Side-chain swaps in a minibinder against a PIN domain-containing protein

Target, a PIN domain-containing protein: MSERVETVVLDSEALSAWIAQDRKLLAMLQVFHDMGADLVTGANTIVEVSHSRTNMPRLNWVLSRVKVEPVTEQAAKAAAELLKGAGLHGHKYAIDATVAEVALRQPKPVALLTSDNDDMTKLCGNQVRIIPL

Starting minibinder: QEDLESMTMEELVAKLEREFRRIRRKYKRAKAGSAEARRAEGLLILMEILFDEYEAGNGVREAYISAFEILQ

A model of the two together, with the target as the first chain:
């Protein structure tokens, strides 16, 4: 079971912490980088993390170091199926579901950094190692 | 500052195991669902990943050194 983490998926809270230079998040990302993992996020996290005070140059720099997966029609339909299976309403959980869909199709093993660990557990099941922030 | 750069991999693992036990005690004392409990849980999970990789023969020395940054 013990395989080196191949992919680390970041939700919007992880990206926000990275933009803000949160020391513990940066150190955690360094550990995964040293293990050789790739960093991935879903495109809708850009929408969720952005607000009037967002440091856009910093966000763009962060995104240049991450593979940003598009939300295609196929991806959106798959995310909707995750919501149905978890009994979650898409109006509130749409962006979380698109991140979960991204995590579920990445090269395994996958770690997902999130502060929404309960919701992400419902969406991903035990296929993804969820690391609470 | 300890000289992490001069430690053997075995020494780094032993040191991280001591930190794991300390953080686990913090986790057991924290209120369920609190930010403190969530931070401790995240650290414990990360350390478990590192221990599992070491036991599988895939341990990466630099990842262990970097992990100590989180503990400061």
């Amino acid at each position: 079971m013990s395989e080196r983490v191949e992919t680390v998926v970041l939700d919007s809270e992880a990206l926000s912490a990275w933009i803000a230079q949160d020391r513990k998040l940066l150190a955690m990302l360094q550990v995964f980088h040293d293990m050789g993992a790739d960093l991935v996020t879903g495109a809708n996290t850009i929408v969720e993390v952005s607000h009037s005070r967002t440091n856009m140059p910093r966000l763009n720099w962060v995104l240049s170091r991450v593979k940003v997966e598009p939300v295609t029609e196929q991806a959106a339909k798959a995310a909707a199926e995750l919501l149905k299976g978890a009994g979650l309403h898409g109006h509130k959980y749409a962006i979380d579901a698109t991140v979960a869909e991204v995590a579920l199709r990445q090269p395994k093993p996958v770690a997902l950094l999130t502060s929404d660990n309960d919701d992400m557990t419902k969406l991903c099941g035990n296929q993804v190692r969820i690391i609470p922030l | 500052q300890e000289d992490l750069e001069s430690m053997t991999m075995e020494e780094l693992v032993a040191k991280l195991e001591r930190e794991f036990r300390r953080i686990r005690r913090k986790y057991k004392r924290a209120k369920a669902g609190s930010a403190e409990a969530r931070r401790a849980e995240g650290l414990l999970i990360l350390m478990e990943i590192l221990f599992d990789e070491y036991e599988a023969g895939n341990g990466v020395r630099e990842a262990y050194i970097s992990a100590f940054e989180i503990l400061q």

All structures and binding outcomes described here come from computation, not from experiment.

Design 1. The S66R/I70L form of the binder is predicted to grip the target less tightly than the starting design, which remains the reference. In binder helix 3, S66 lies against target Q30 and V31 and hydrogen-bonds to D34. Arginine forms a salt bridge with D34 but gives up V31, while L70 adds target K24 to the A27 and M28 contacts of isoleucine. Binder N58 and Q72 also lose backbone hydrogen bonds to the target. The new contacts apparently fail to offset these losses, though neither swap can be singled out.

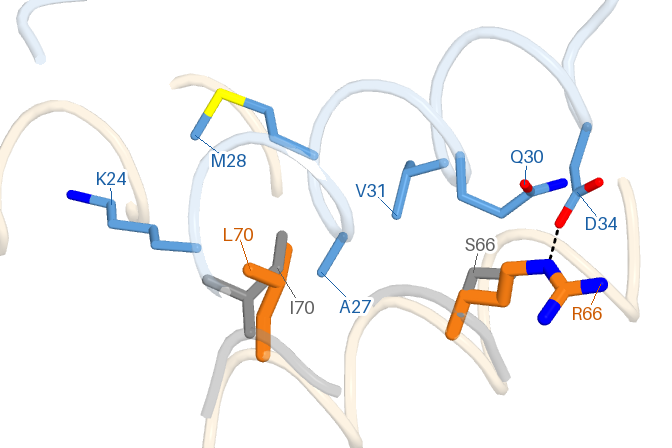
S66R and I70L near target K24, A27, M28, Q30, V31 and D34, with old side chains gray, new ones orange and target residues blue. In every panel, a dashed line is a polar contact in that particular model; the text counts only contacts that most of the models share.

Design 2. Per the model, binding after G42Y and L46V moves sharply downward, and the pair is dropped. In the reference, G42 of helix 2 only grazes target I131 and P132, while L46 rests on hydrophobic V31 and F32. The variant cannot be placed reliably on the target. A tyrosine ring may not fit where glycine sits, and valine may be too short to replace leucine.

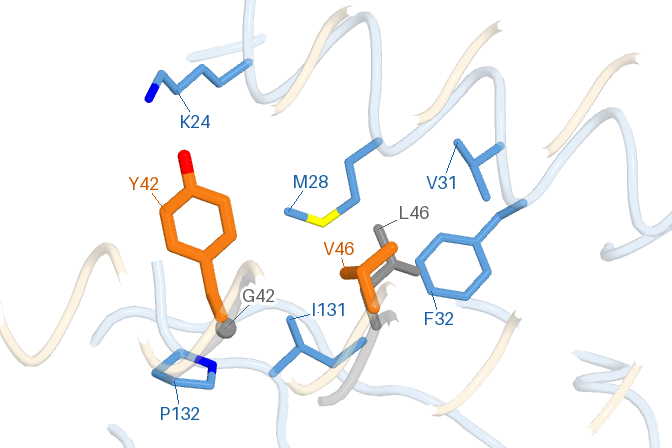
G42Y and L46V with target M28, V31, F32, I131 and P132.

Design 3. After G42A, the predicted affinity for the target is lower, so glycine stays. The added methyl group makes only glancing contact with target M28, I131 and P132. Meanwhile binder R38 and I45 both lose P132, and N58 loses its backbone hydrogen bond to target R4. Even a small side chain here seems to disturb how helix 2 sits.

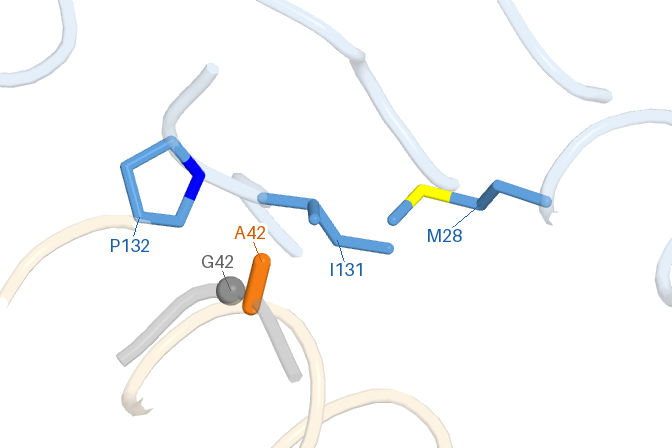
G42A with target M28, I131 and P132.

Design 4. Taken together, L4P and I45V appear to favor binding in the model, and this design becomes the reference. Binder position 4 lies in a loop and has no persistent target contact as either residue. In helix 2, the shorter V45 keeps target R129 and I131 but releases P132. Binder R39 and L43 now engage target K24, and V60 reaches R4, while R38 loses P132 and I70 loses M28. Valine may let the helix settle differently, but a contribution from the proline cannot be excluded.

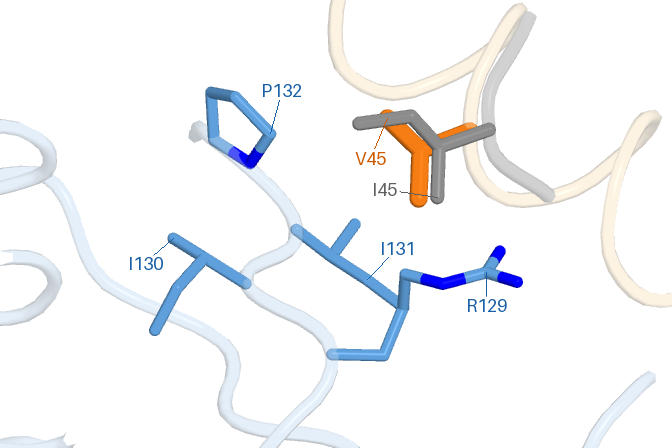
I45V beside target R129, I130, I131 and P132.

Design 5. The computed verdict on L50R with A67E is that binding is much worsened, and neither is kept. Binder L50 covers target V31 and M35, and A67 lightly brushes V31. No dependable binding arrangement emerges for the variant. Both swaps bring charge to a hydrophobic patch, where the cost of shedding water probably goes unrepaid.

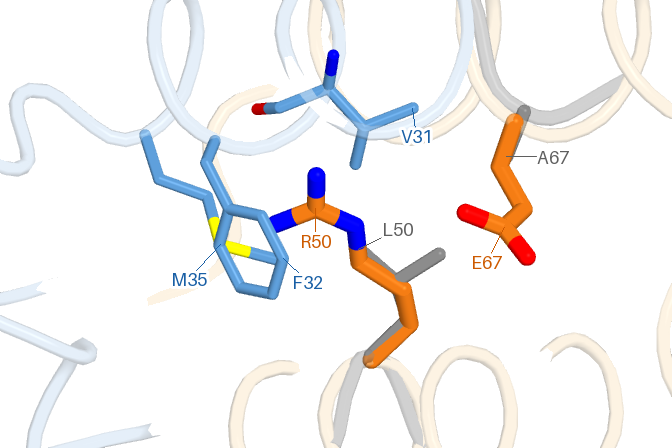
L50R and A67E, laid onto the earlier design's pose, with target V31, F32 and M35.

Design 6. With E41I and A67F, the binder is predicted to be far looser than the reference, which stands. I41 touches target P132 as glutamate does, and F67, despite its size, still only skims V31. Elsewhere, binder R38 loses its hydrogen bond to the backbone of target L133. Binder R39 and L43 lose their hydrogen bond and packing with target K24, leaving R39 near a like charge. The added bulk may shift the binder, although the responsible swap is not isolated.

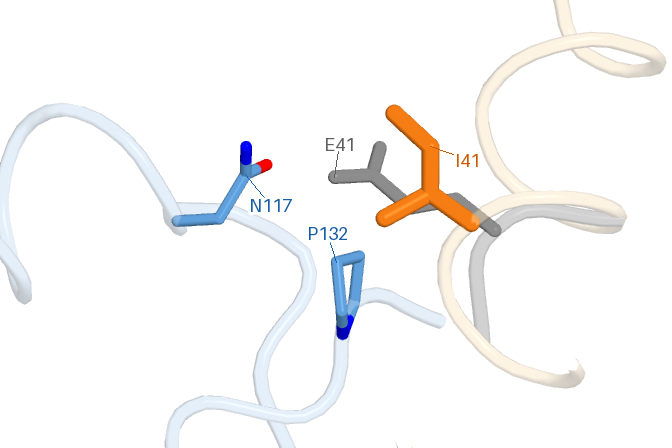
E41I with target N117 and P132.

Design 7. The R39Y/E41Q form is predicted to grip the target more tightly and becomes the reference. Y39, in helix 2, lies against target K24 as arginine does, but without the backbone hydrogen bond, and binder L43 loses its K24 contact. Q41 retains target P132. Tyrosine removes a positive charge beside a lysine and offers a ring to its aliphatic stem, which could explain the gain. Neutralizing position 41 may matter as well.

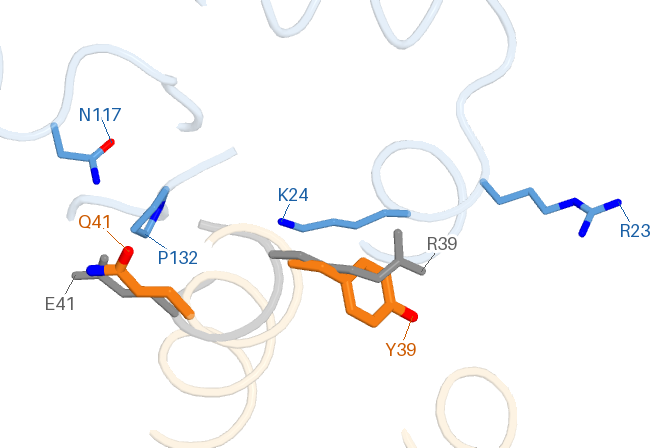
R39Y and E41Q with target R23, K24, N117 and P132.

Design 8. Per the model, binding after I70M moves upward, and the swap is carried into a new reference. I70, in helix 3, reaches only target A27 at this stage, whereas methionine spans A27 and M28. Its longer, flexible, unbranched side chain seems to suit this nonpolar face of the target helix. Leucine also reaches M28 in design 1, but its effect there cannot be separated from that of S66R.

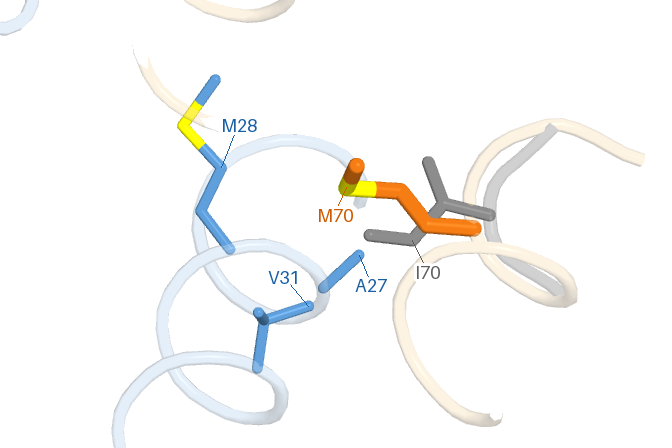
I70M with target A27, M28 and V31.

Design 9. After G42A and L46I, the predicted affinity is about the same, and the reference is unchanged. A42 sits more firmly than glycine against target M28 and P132. I46 keeps M28 and F32 but exchanges V31 for I131. Binder I49 picks up target M35 as E53 loses it, and L43 and V45 lose M28 and R129, respectively. The packing looks redistributed, with isoleucine perhaps accommodating the alanine that is unfavorable alone in design 3.

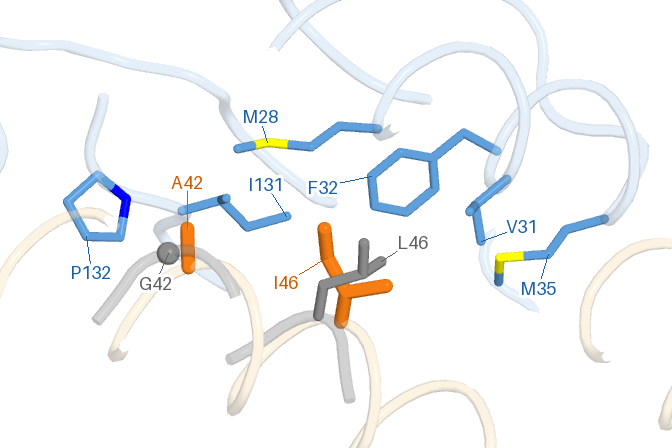
G42A and L46I with target M28, V31, F32, M35, I131 and P132.

Design 10. Taken on its own, E62A appears binding-neutral in the model and is not adopted. Glutamate and alanine at this helix 3 position both lie against target D34. Removing a negative charge beside an aspartate might be expected to help, but the result suggests that the carboxylate matters little.

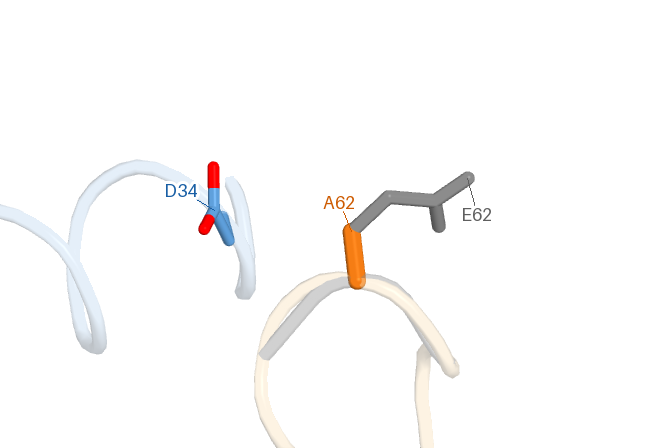
E62A beside target D34.

Design 11. For G42A with V60S, the computed verdict is worsened binding, so the reference is retained. A42 presses against target P132. In the binder loop, S60 exchanges valine's contact with target R4 for a hydrogen bond to the D34 backbone. As in design 9, binder L43, V45 and E53 lose target M28, R129 and M35, respectively. Alanine is the likelier cause, given design 3, although this pair does not establish it.

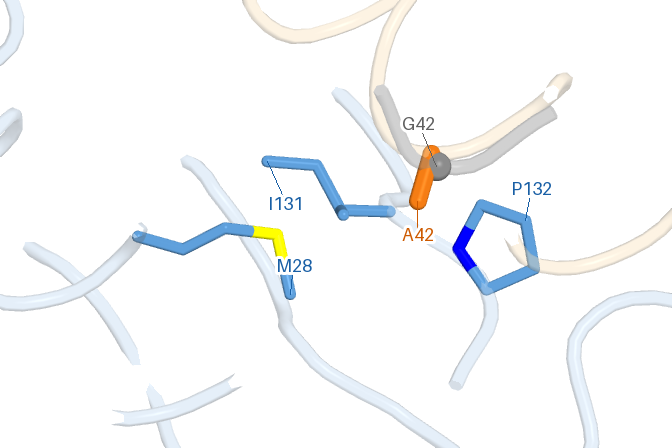
G42A with target M28, I131 and P132.

Design 12. With V60S and E62A, predicted binding is probably indistinguishable from that of the reference, and neither is kept. S60 again trades target R4 for the D34 backbone, and A62 stays against D34. Target M35 passes from binder E53 to I49. Since E62A is neutral alone, the serine exchange seems roughly even, which points further toward G42A as the liability in design 11.

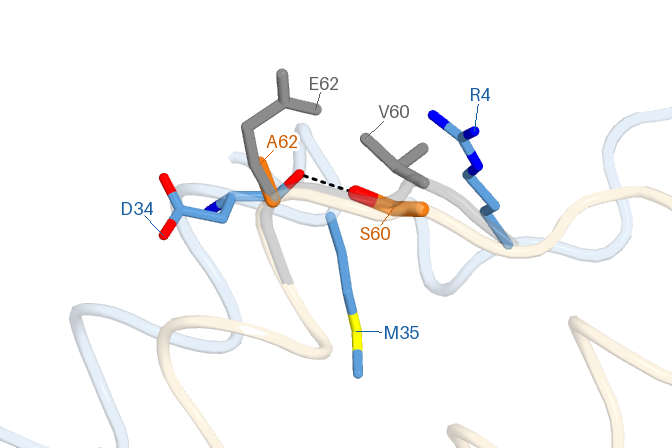
V60S and E62A with target R4, D34 and M35.

Design 13. The R38Y/S66L form is predicted to grip the target far less tightly and is set aside. In the reference, R38 of helix 2 lies along the target's last residue, L133, and hydrogen-bonds to its backbone. Binder S66 touches target V31 and hydrogen-bonds to D34. The model finds no credible placement for the variant. Leucine cannot replace the serine hydroxyl, and tyrosine lacks arginine's charge and flexibility, so two polar anchors may be lost at once.

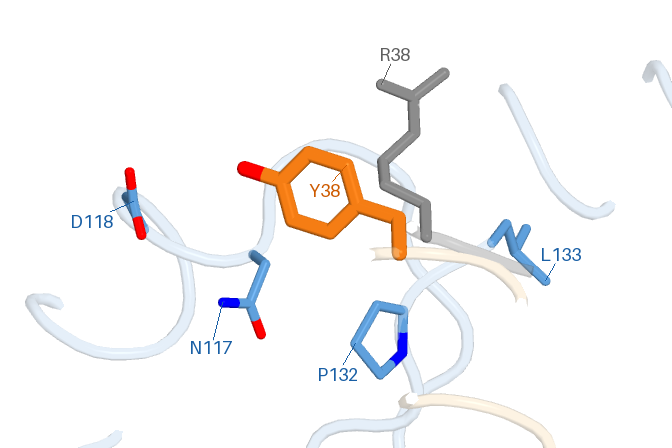
R38Y with target N117, D118, P132 and L133.

Design 14. Per the model, binding after L46I and I49L moves neither clearly up nor down, leaving the reference in place. I46 again exchanges target V31 for I131, while L49 keeps V5 and R129 and exchanges I131 for F32. Binder M70 picks up target V31, and D52 loses its salt bridge with R129. The same hydrophobic residues remain covered, which may explain why these isomers are tolerated together.

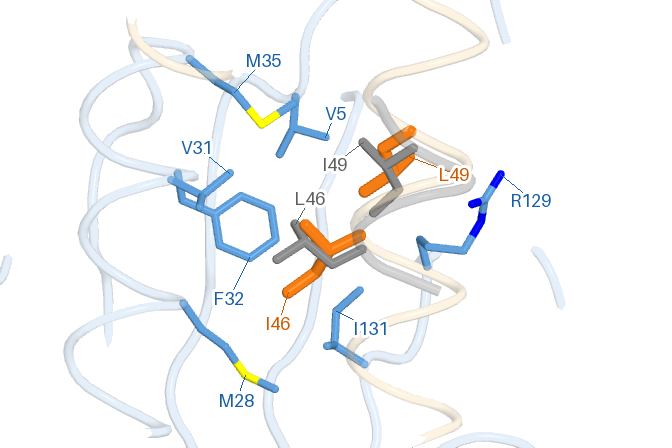
L46I and I49L with target V5, M28, V31, F32, M35, R129 and I131.

Design 15. After E53D and S66Y, the predicted affinity is much lower, and both are discarded. E53, in helix 2, lies against target R4 and M35 and hydrogen-bonds to the V5 backbone. Aspartate, one carbon shorter, keeps only R4. Y66 touches target Q30 and V31 but loses the hydrogen bond to D34, and binder L43 and M70 both lose target M28. Insufficient reach at 53, excess bulk at 66, or both could be responsible.

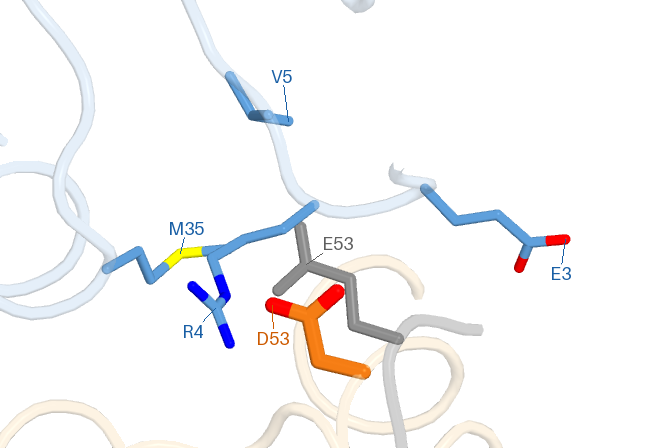
E53D with target E3, R4, V5 and M35.

Design 16. Taken together, N58L and V60N appear roughly binding-neutral in the model and are not adopted. L58 adds contacts with target E3 and R4 and keeps the hydrogen bond to R4, which uses the binder backbone. N60, like serine, leaves R4 for the D34 backbone. Binder A67 and M70 gain target V31, while L46 loses M28 and E53 loses M35. The gains and losses seem to cancel.

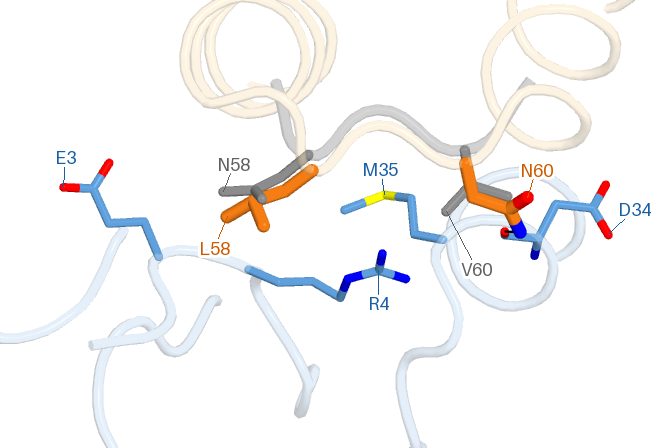
N58L and V60N with target E3, R4, D34 and M35.

The best overall is design 8, which carries L4P, R39Y, E41Q, I45V and I70M. It is predicted to bind far better than the starting design, with a confidently modelled interface.

Final minibinder: QEDPESMTMEELVAKLEREFRRIRRKYKRAKAGSAEARYAQGLLVLMEILFDEYEAGNGVREAYISAFEMLQ

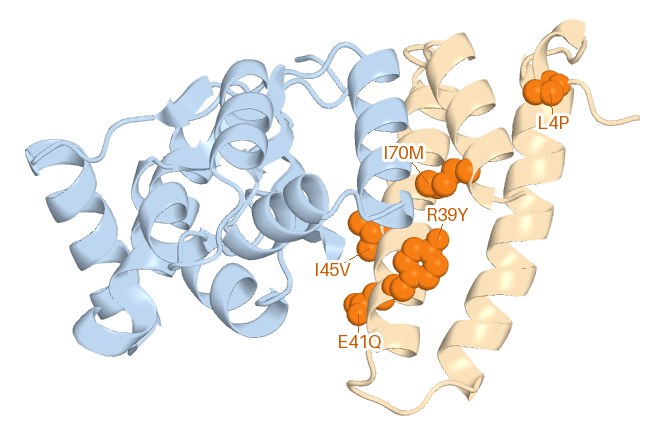
The final complex, with the target pale blue, the binder pale orange and side chains that differ from the start as orange spheres.

The predictions favor a binder that covers target V5, M28, V31, F32, M35 and I131 with medium-sized aliphatic side chains. Binder L43, V45, L46, I49 and L50 supply these from helix 2, with leucine and isoleucine exchangeable as a pair at 46 and 49. Methionine is favored at 70, over target A27 and M28. Binder Y39 against target K24 and Q41 against P132 are favored together.

Around this core, the modelled interface rests on polar contacts. Binder R38 bonds to the target L133 backbone, E48 and D52 pair with R129, E53 reaches the V5 backbone, and the small S66 bonds to D34. Binder positions 58, 60 and 62 appear more permissive.

The predictions argue for keeping glycine at binder position 42 and against bulk at 66, charge at 50, charge or bulk at 67, and replacing R38 or shortening E53. Apart from G42A, these cautions come from paired swaps, so each is an inference about an individual position.